# Mutants of a minibinder against a TPP-binding domain protein

The target was the thiamine pyrophosphate enzyme N-terminal TPP-binding domain-containing protein from Actinomycetes.

Target sequence: MTTTAHALEAVDVAHHLCHELTSTGFGPFFGTPCGILAPLYRALDDHAGLLTVAREDNAVGIAAGAVLAGRHPVVLMQNSGLGQSVNALASLVEPYRLGMLLIVSLRGVDPDPTQENLVMGRLTEPLLAGLGVATTTLGRDQNLAEPVGWAADVVQRQGRTAALLVPPPLFGWNA

Starting binder: MSRIIIKVVVESVEGYIESQNEVIEKYKDKFSPGEVLLLLYYLFLFVAELIKAKVKDEKEREEALEELVDVAIEVIEEFLR

A model of the two together, with the target as the first chain:
């Protein structure tokens, strides 16, 4: 009962976010493997298409190409991949004003106690702040149109990079 | 056939060339030729990913990617002339 009900709730939240992202004009979507984001990956693949890229820094570079082609791309990654993407964000995205949306899962942030993720859990927000990336953290009871509308204003209207931060339980993930 | 595949993904070969020229026009007076070529490389990578995602037949995909390389080289050669 609880596992099945929890899985259906996660699918509903993920489909709602997928709908808000696509209806607001975001795309294409570039994903890297992440358990926390898996329900969103499935929703995006079903409704808009998901381009899977093995490395997060490569996904940022490919998304920069999408910006140059007049699109509003989204790169989805675990926060460890953000650490690998610092150079692409600092040396390509920012200097050439190739603003994009990042969706970053927060491994190592409460309630995820996994030891190897704790440092990136603490570093994710300070790192994004240091890169000049505006952030907001998604909430379970939040109207998802609000953070997506905010992201569209930052990315699509202002040409800057924004990040939506995904707490571990948002899509039903358990450590 | 390859041009049709590029058309589906990027609207047309002409659309890709237009995107490349827009990058050149936007950045050529602000950045070195090498930096502009870097941006054209990232544009190429994006279109290549679209071809790989949209063209499922292996031979058609390889042909479309070869055409993409040819088009990219033509624009680069004109830019450097």
């Amino acid at each position: 009962m609880t596992t099945t009900a929890h899985a259906l709730e996660a699918v509903d939240v993920a489909h709602h976010l997928c709908h808000e992202l696509t209806s607001t004009g975001f795309g294409p979507f570039f994903g890297t493997p992440c358990g926390i984001l898996a329900p969103l990956y499935r929703a995006l693949d079903d409704h808009a298409g998901l381009l899977t890229v093995a490395r997060e820094d490569n996904a940022v570079g490919i998304a920069a190409g999408a910006v140059l082609a007049g699109r509003h791309p989204v790169v989805l990654m675990q926060n460890s991949g953000l650490g690998q993407s610092v150079n692409a964000l600092a040396s390509l995205v920012e200097p050439y004003r190739l603003g994009m949306l990042l969706i970053v899962s927060l491994r190592g942030v409460d309630p995820d106690p996994t030891q190897e993720n704790l440092v990136m859990g603490r570093l994710t927000e300070p790192l994004l702040a240091g890169l000049g990336v505006a952030t907001t953290t998604l909430g379970r009871d939040q109207n998802l149109a609000e953070p997506v509308g905010w992201a569209a204003d930052v990315v699509q209207r202002q040409g800057r990079t924004a990040a939506l931060l995904v707490p571990p339980p948002l899509f039903g993930w358990n450590a | 056939m390859s041009r049709i595949i590029i058309k589906v993904v990027v609207e047309s070969v002409e659309g890709y060339i237009e995107s490349q020229n827009e990058v050149i026009e936007k950045y050529k007076d602000k950045f070195s030729p090498g930096e502009v070529l870097l941006l054209l490389y990232y544009l190429f990578l994006f279109v290549a990913e679209l071809i790989k995602a949209k063209v499922k037949d292996e031979k058609e995909r390889e042909e479309a990617l070869e055409e993409l390389v040819d088009v990219a080289i033509e624009v680069i050669e004109e830019f450097l002339r």

All structures and outcomes here were computed rather than measured, with each mutant judged at its predicted interface.

## E35S+L39F

Looked at E35S+L39F first, and the prediction was much weaker binding than the starting design, the initial reference. On binder helix 2, L39 had rested against target L68 and Y96, while E35 had grazed that tyrosine. The mutant could not be placed reliably. Phenylalanine may have been too bulky for the leucine's space, but the mutations were not tested separately.

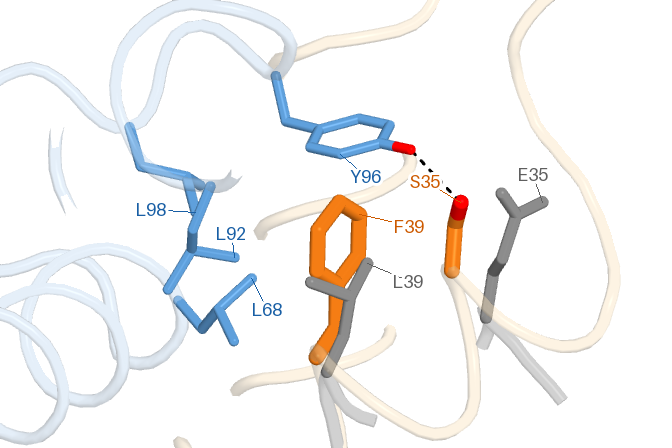
L39F and E35S near target L68, L92, Y96 and L98, with old side chains gray, new ones orange and target residues blue. These views use one predicted model apiece and draw its polar contacts as dashes; the discussion ignores those that don't recur across predictions.

## L39Y+L43A+F46Y

Relative to the reference, L39Y+L43A+F46Y was predicted to bind far worse. Along binder helix 2, L39 had met target L68 and Y96, L43 had met target L68 and A69, and F46 had covered a broad patch including target F30 and I62. No convincing complex emerged. Crowding at position 39 or a cavity left by alanine at 43 could have disrupted this nonpolar face.

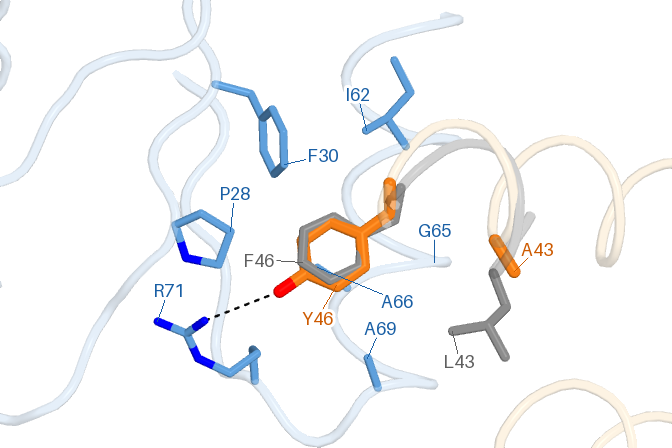
F46Y and L43A with target P28, F30, I62, G65, A66, A69 and R71.

## Y42M+L50M

Adding Y42M+L50M to helix 2 was expected to make binding much weaker. Binder Y42 had lain against target G61 and L92, whereas binder L50 had only brushed target L51. The mutant's position on the target was uncertain. Glycine leaves a helix surface open for a flat ring to cover, so losing the tyrosine seemed the likelier cause.

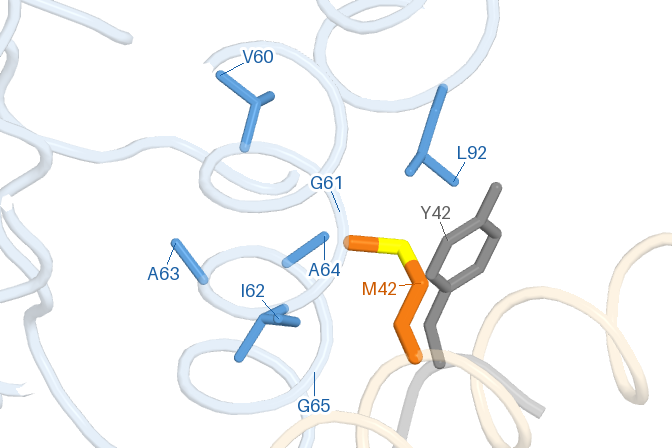
Y42M, overlaid on the reference pose, near target G61, A64, G65 and L92.

## S19D+F46Y+V55I

The predicted outcome of S19D+F46Y+V55I was an improvement in binding, and this mutant became the reference. On binder helix 1, D19 reached target A69, where serine had made no lasting contact. Binder Y46 kept the phenylalanine's contacts with target P28, F30, I62, G65, A66 and A69, but not R71. Binder loop position 55 stayed out of the interface, while binder E35 gained a hydrogen bond to target Y96.

No single mutation could be credited. Tyrosine evidently fitted at 46, however, which suggested that its companions had caused the loss in L39Y+L43A+F46Y.

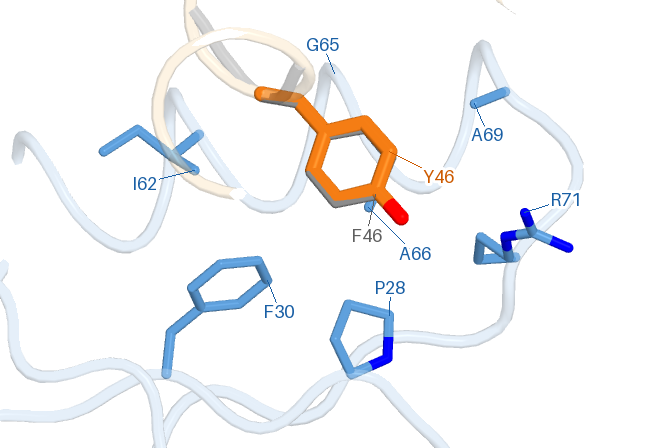
F46Y among target P28, F30, I62, G65, A66, A69 and R71.

## Y42L+A53L

Looked at Y42L+A53L, both on helix 2, and the predicted call was greatly reduced binding. Binder L42 retained target G61 and L92 and added L68, and binder L53 settled against target L51, which alanine had hardly reached. However, binder E35 lost its hydrogen bond to target Y96, and binder Y46 lost target I62. The new nonpolar contacts may have come at the expense of the helix's overall fit.

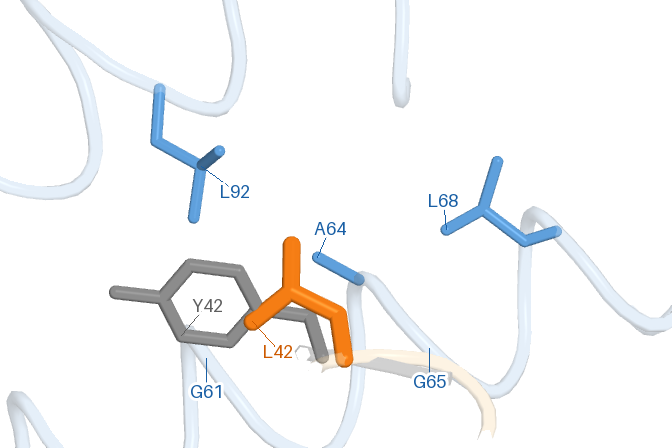
Y42L beside target G61, A64, G65, L68 and L92.

## D19E+Y27F+L45Y

Compared with the reference, D19E+Y27F+L45Y was modelled as binding far worse. On binder helix 1, E19 lost the aspartate's contact with target A69, and F27 lost the contact that tyrosine had made with target L68. On helix 2, Y45 leaned on target I62, which leucine had only skimmed. Helix 1 seemed sensitive even to an added methylene or a missing hydroxyl, although the larger ring at 45 could also have contributed.

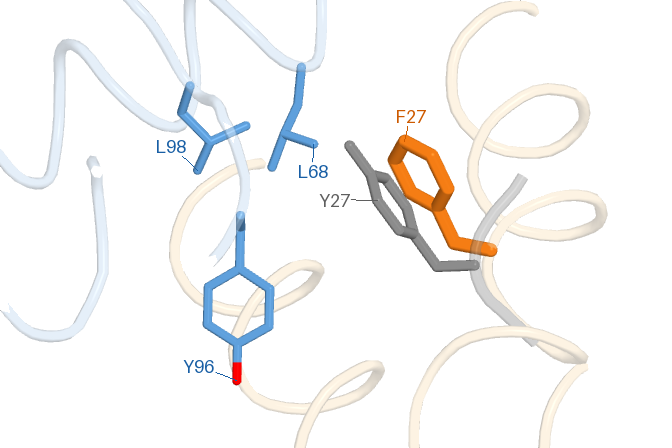
Y27F with target L68, Y96 and L98.

## L43Y+L45M

Introducing L43Y+L45M was predicted to weaken binding sharply. Binder Y43 still met target L68 and A69, and M45 made fuller contact with target I62 than leucine had. But the binder shifted, separating its D19 from target A69 and breaking its E35 hydrogen bond to target Y96. A tyrosine in a leucine-sized space may have forced that movement.

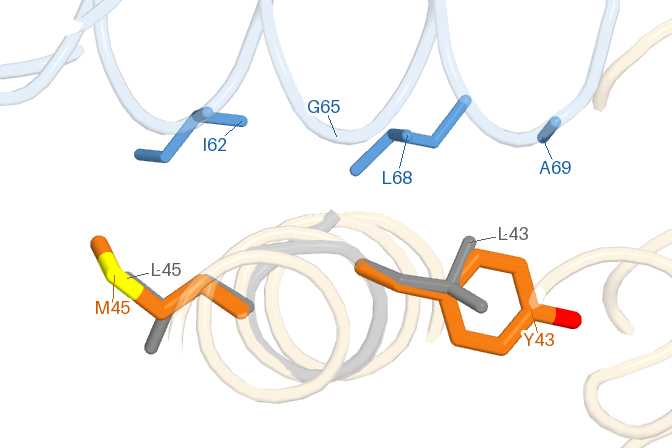
L43Y and L45M near target I62, G65, L68 and A69.

## D19A+Y46W

The computed result of D19A+Y46W was a loss in target engagement. Shortening binder D19 removed its contact with target A69. Binder W46 covered most of the tyrosine's patch but also missed target A69, and the hydrogen bond from binder E35 disappeared. The larger indole may have fitted this surface less well, though its effect was not separated from that of D19A.

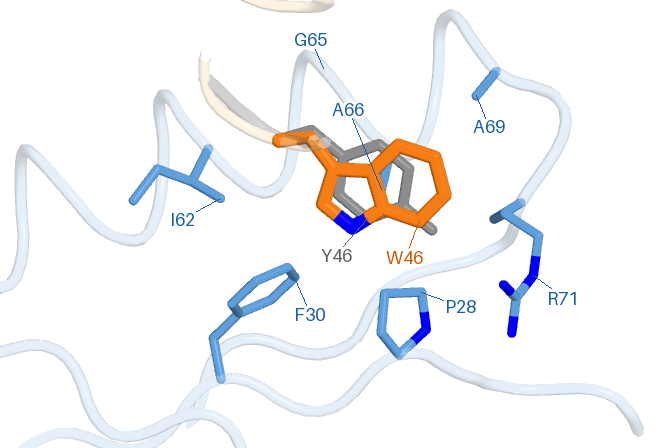
Y46W with target P28, F30, I62, G65, A66, A69 and R71.

## E35I+E49Y

Examined E35I+E49Y on helix 2, and the prediction was a large drop in binding. Binder I35 still touched target Y96, but its side chain could not form the glutamate's hydrogen bond. Binder Y49 kept target I62 and added V53. Elsewhere on the binder, L39 traded target Y96 for L92, L45 gained target I62, and D19 left target A69. The extra packing apparently did not make up for the disturbed contacts.

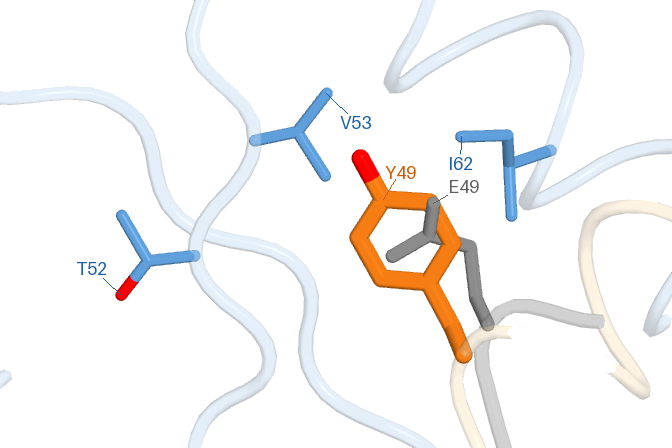
E49Y beside target T52, V53 and I62.

## F31Y

Relative to the reference, F31Y was predicted to bind better, and it was carried forward. This binder loop residue rested against target Y96 both before and after. As a lone mutation it accounted for the gain, but the contacts did not show why. The hydroxyl may have suited a partly exposed site while preserving aromatic packing.

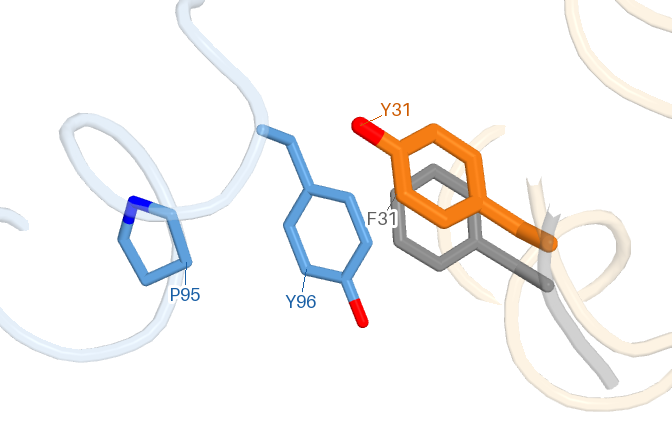
F31Y next to target P95 and Y96.

## E35L+Y42S

Adding E35L+Y42S to the new reference was expected to make binding far weaker. Binder E35 had hydrogen-bonded to target Y96, and binder Y42 had covered target G61 and L92. With the carboxylate and ring both gone, no dependable binding arrangement was found. Either loss could have been responsible.

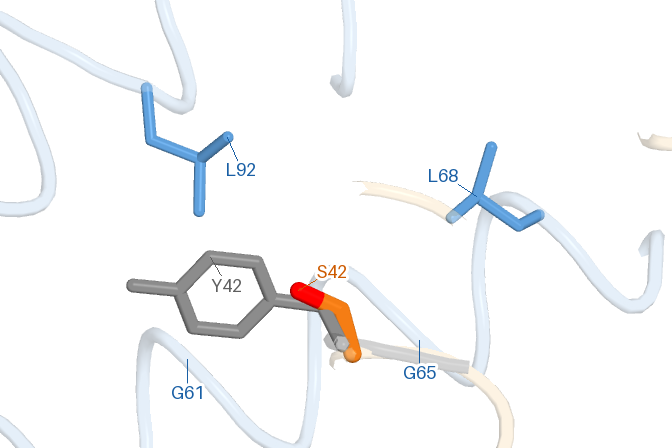
Y42S with target G61, G65, L68 and L92.

## V23W

The modelled effect of V23W on target engagement was a loss. On binder helix 1, tryptophan kept the valine's contact with target L68 and added a hydrogen bond to its backbone. Binder Y16 and L45 gained target A69 and I62 respectively, while binder D19 lost target A69. The large ring may have reseated helix 1 at a cost that the new hydrogen bond did not repay.

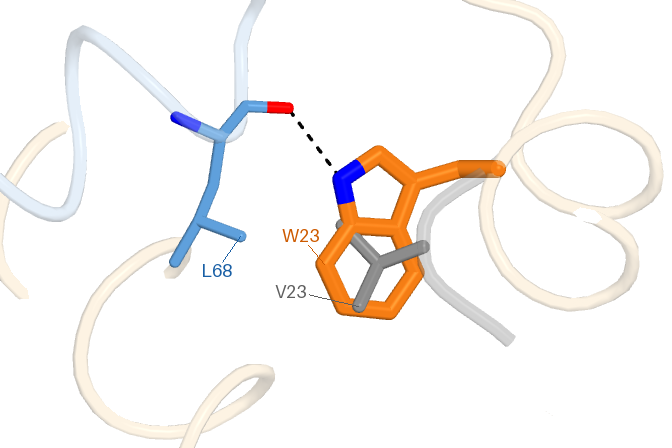
V23W beside target L68.

## Y42S+L45I

Looked at Y42S+L45I, and the predicted call was strongly reduced binding. Where binder Y42 had sat against target G61 and L92, serine only skimmed these and neighbouring residues. Binder I45 engaged target I62 more fully than leucine had, and binder L38 picked up target L92. Serine probably left a gap that these contacts could not offset, consistent with the other mutants lacking Y42.

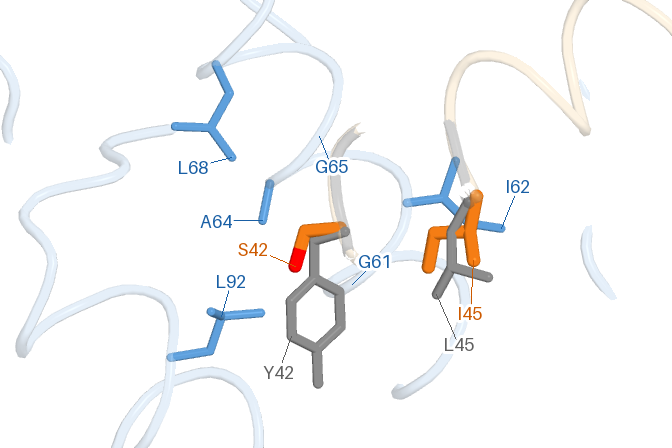
Y42S and L45I near target G61, I62, A64, G65, L68 and L92.

## E60D+A72R

Against the reference, E60D+A72R was predicted to bind better, and both mutations were kept. They lay on binder helix 3, and neither position made persistent contact with the target before or after. The contacts therefore did not explain the gain. An indirect effect through surface charge or the binder's own fold was possible.

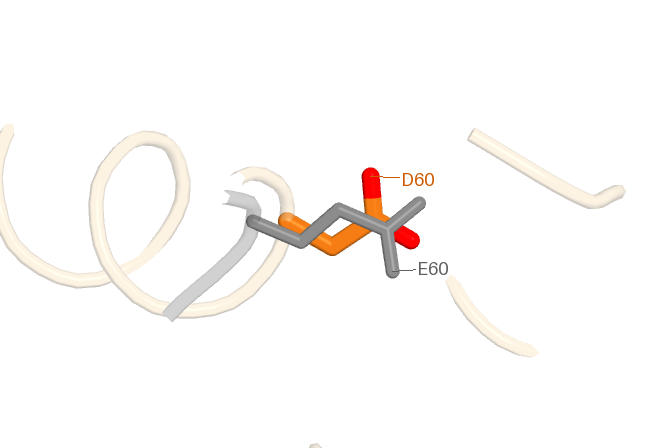
E60D, with no target residue close enough to be drawn.

## L39N+E49L

Putting L39N+E49L into the binder was expected to weaken binding greatly. Binder L39 had bridged target L68 and Y96, and binder E49 had rested on target I62. The mutant had no well-defined placement. Burying a polar amide between a leucine and an aromatic ring would plausibly have been costly, although E49L may have shared the blame.

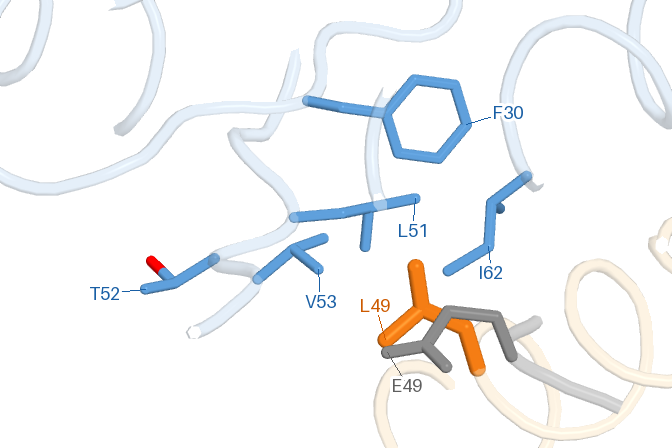
E49L near target F30, L51, T52, V53 and I62.

## S19D+F31Y+F46Y+V55I+E60D+A72R

The best design combined these mutations. It had a confidently modelled interface and was predicted to bind far better than the starting design.

Final binder: MSRIIIKVVVESVEGYIEDQNEVIEKYKDKYSPGEVLLLLYYLFLYVAELIKAKIKDEKDREEALEELVDVRIEVIEEFLR

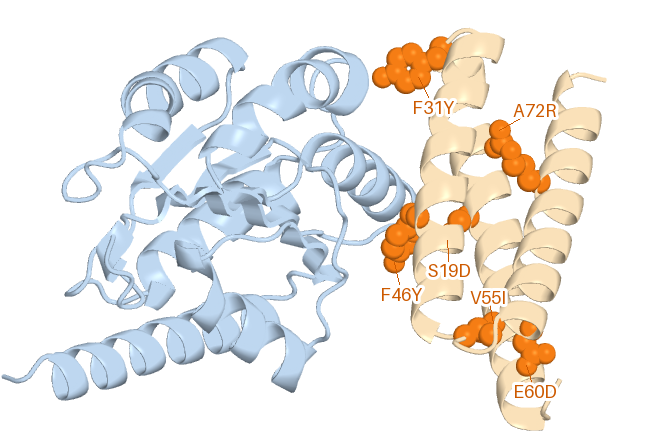
The whole final complex, with the target pale blue, the binder pale orange and side chains that differ from the start as orange spheres.

## What the predictions favored

The predictions favored a closely fitted, mostly nonpolar face on binder helix 2. It carried Y42 over target G61 and L92, Y46 on the patch around target F30, I62 and A66, and leucines at 39 and 43 against target L68. Glutamates flanked this face, with binder E35 hydrogen-bonding to target Y96 and binder E49 resting on target I62. Binder L38 and Y31 also met target Y96, and tyrosine at 31 was the only gain isolated to one mutation. On helix 1, the compact D19 and V23 suited target A69 and L68.

The predictions disfavored tryptophan at binder position 23. They also went against mutants that replaced binder Y42 or E35, put an aromatic or polar residue at 39, resized 43, or enlarged 46 to tryptophan, though each of these came with other mutations. Added bulk often made new contacts while displacing existing ones, and preserving the established fit was predicted to serve better.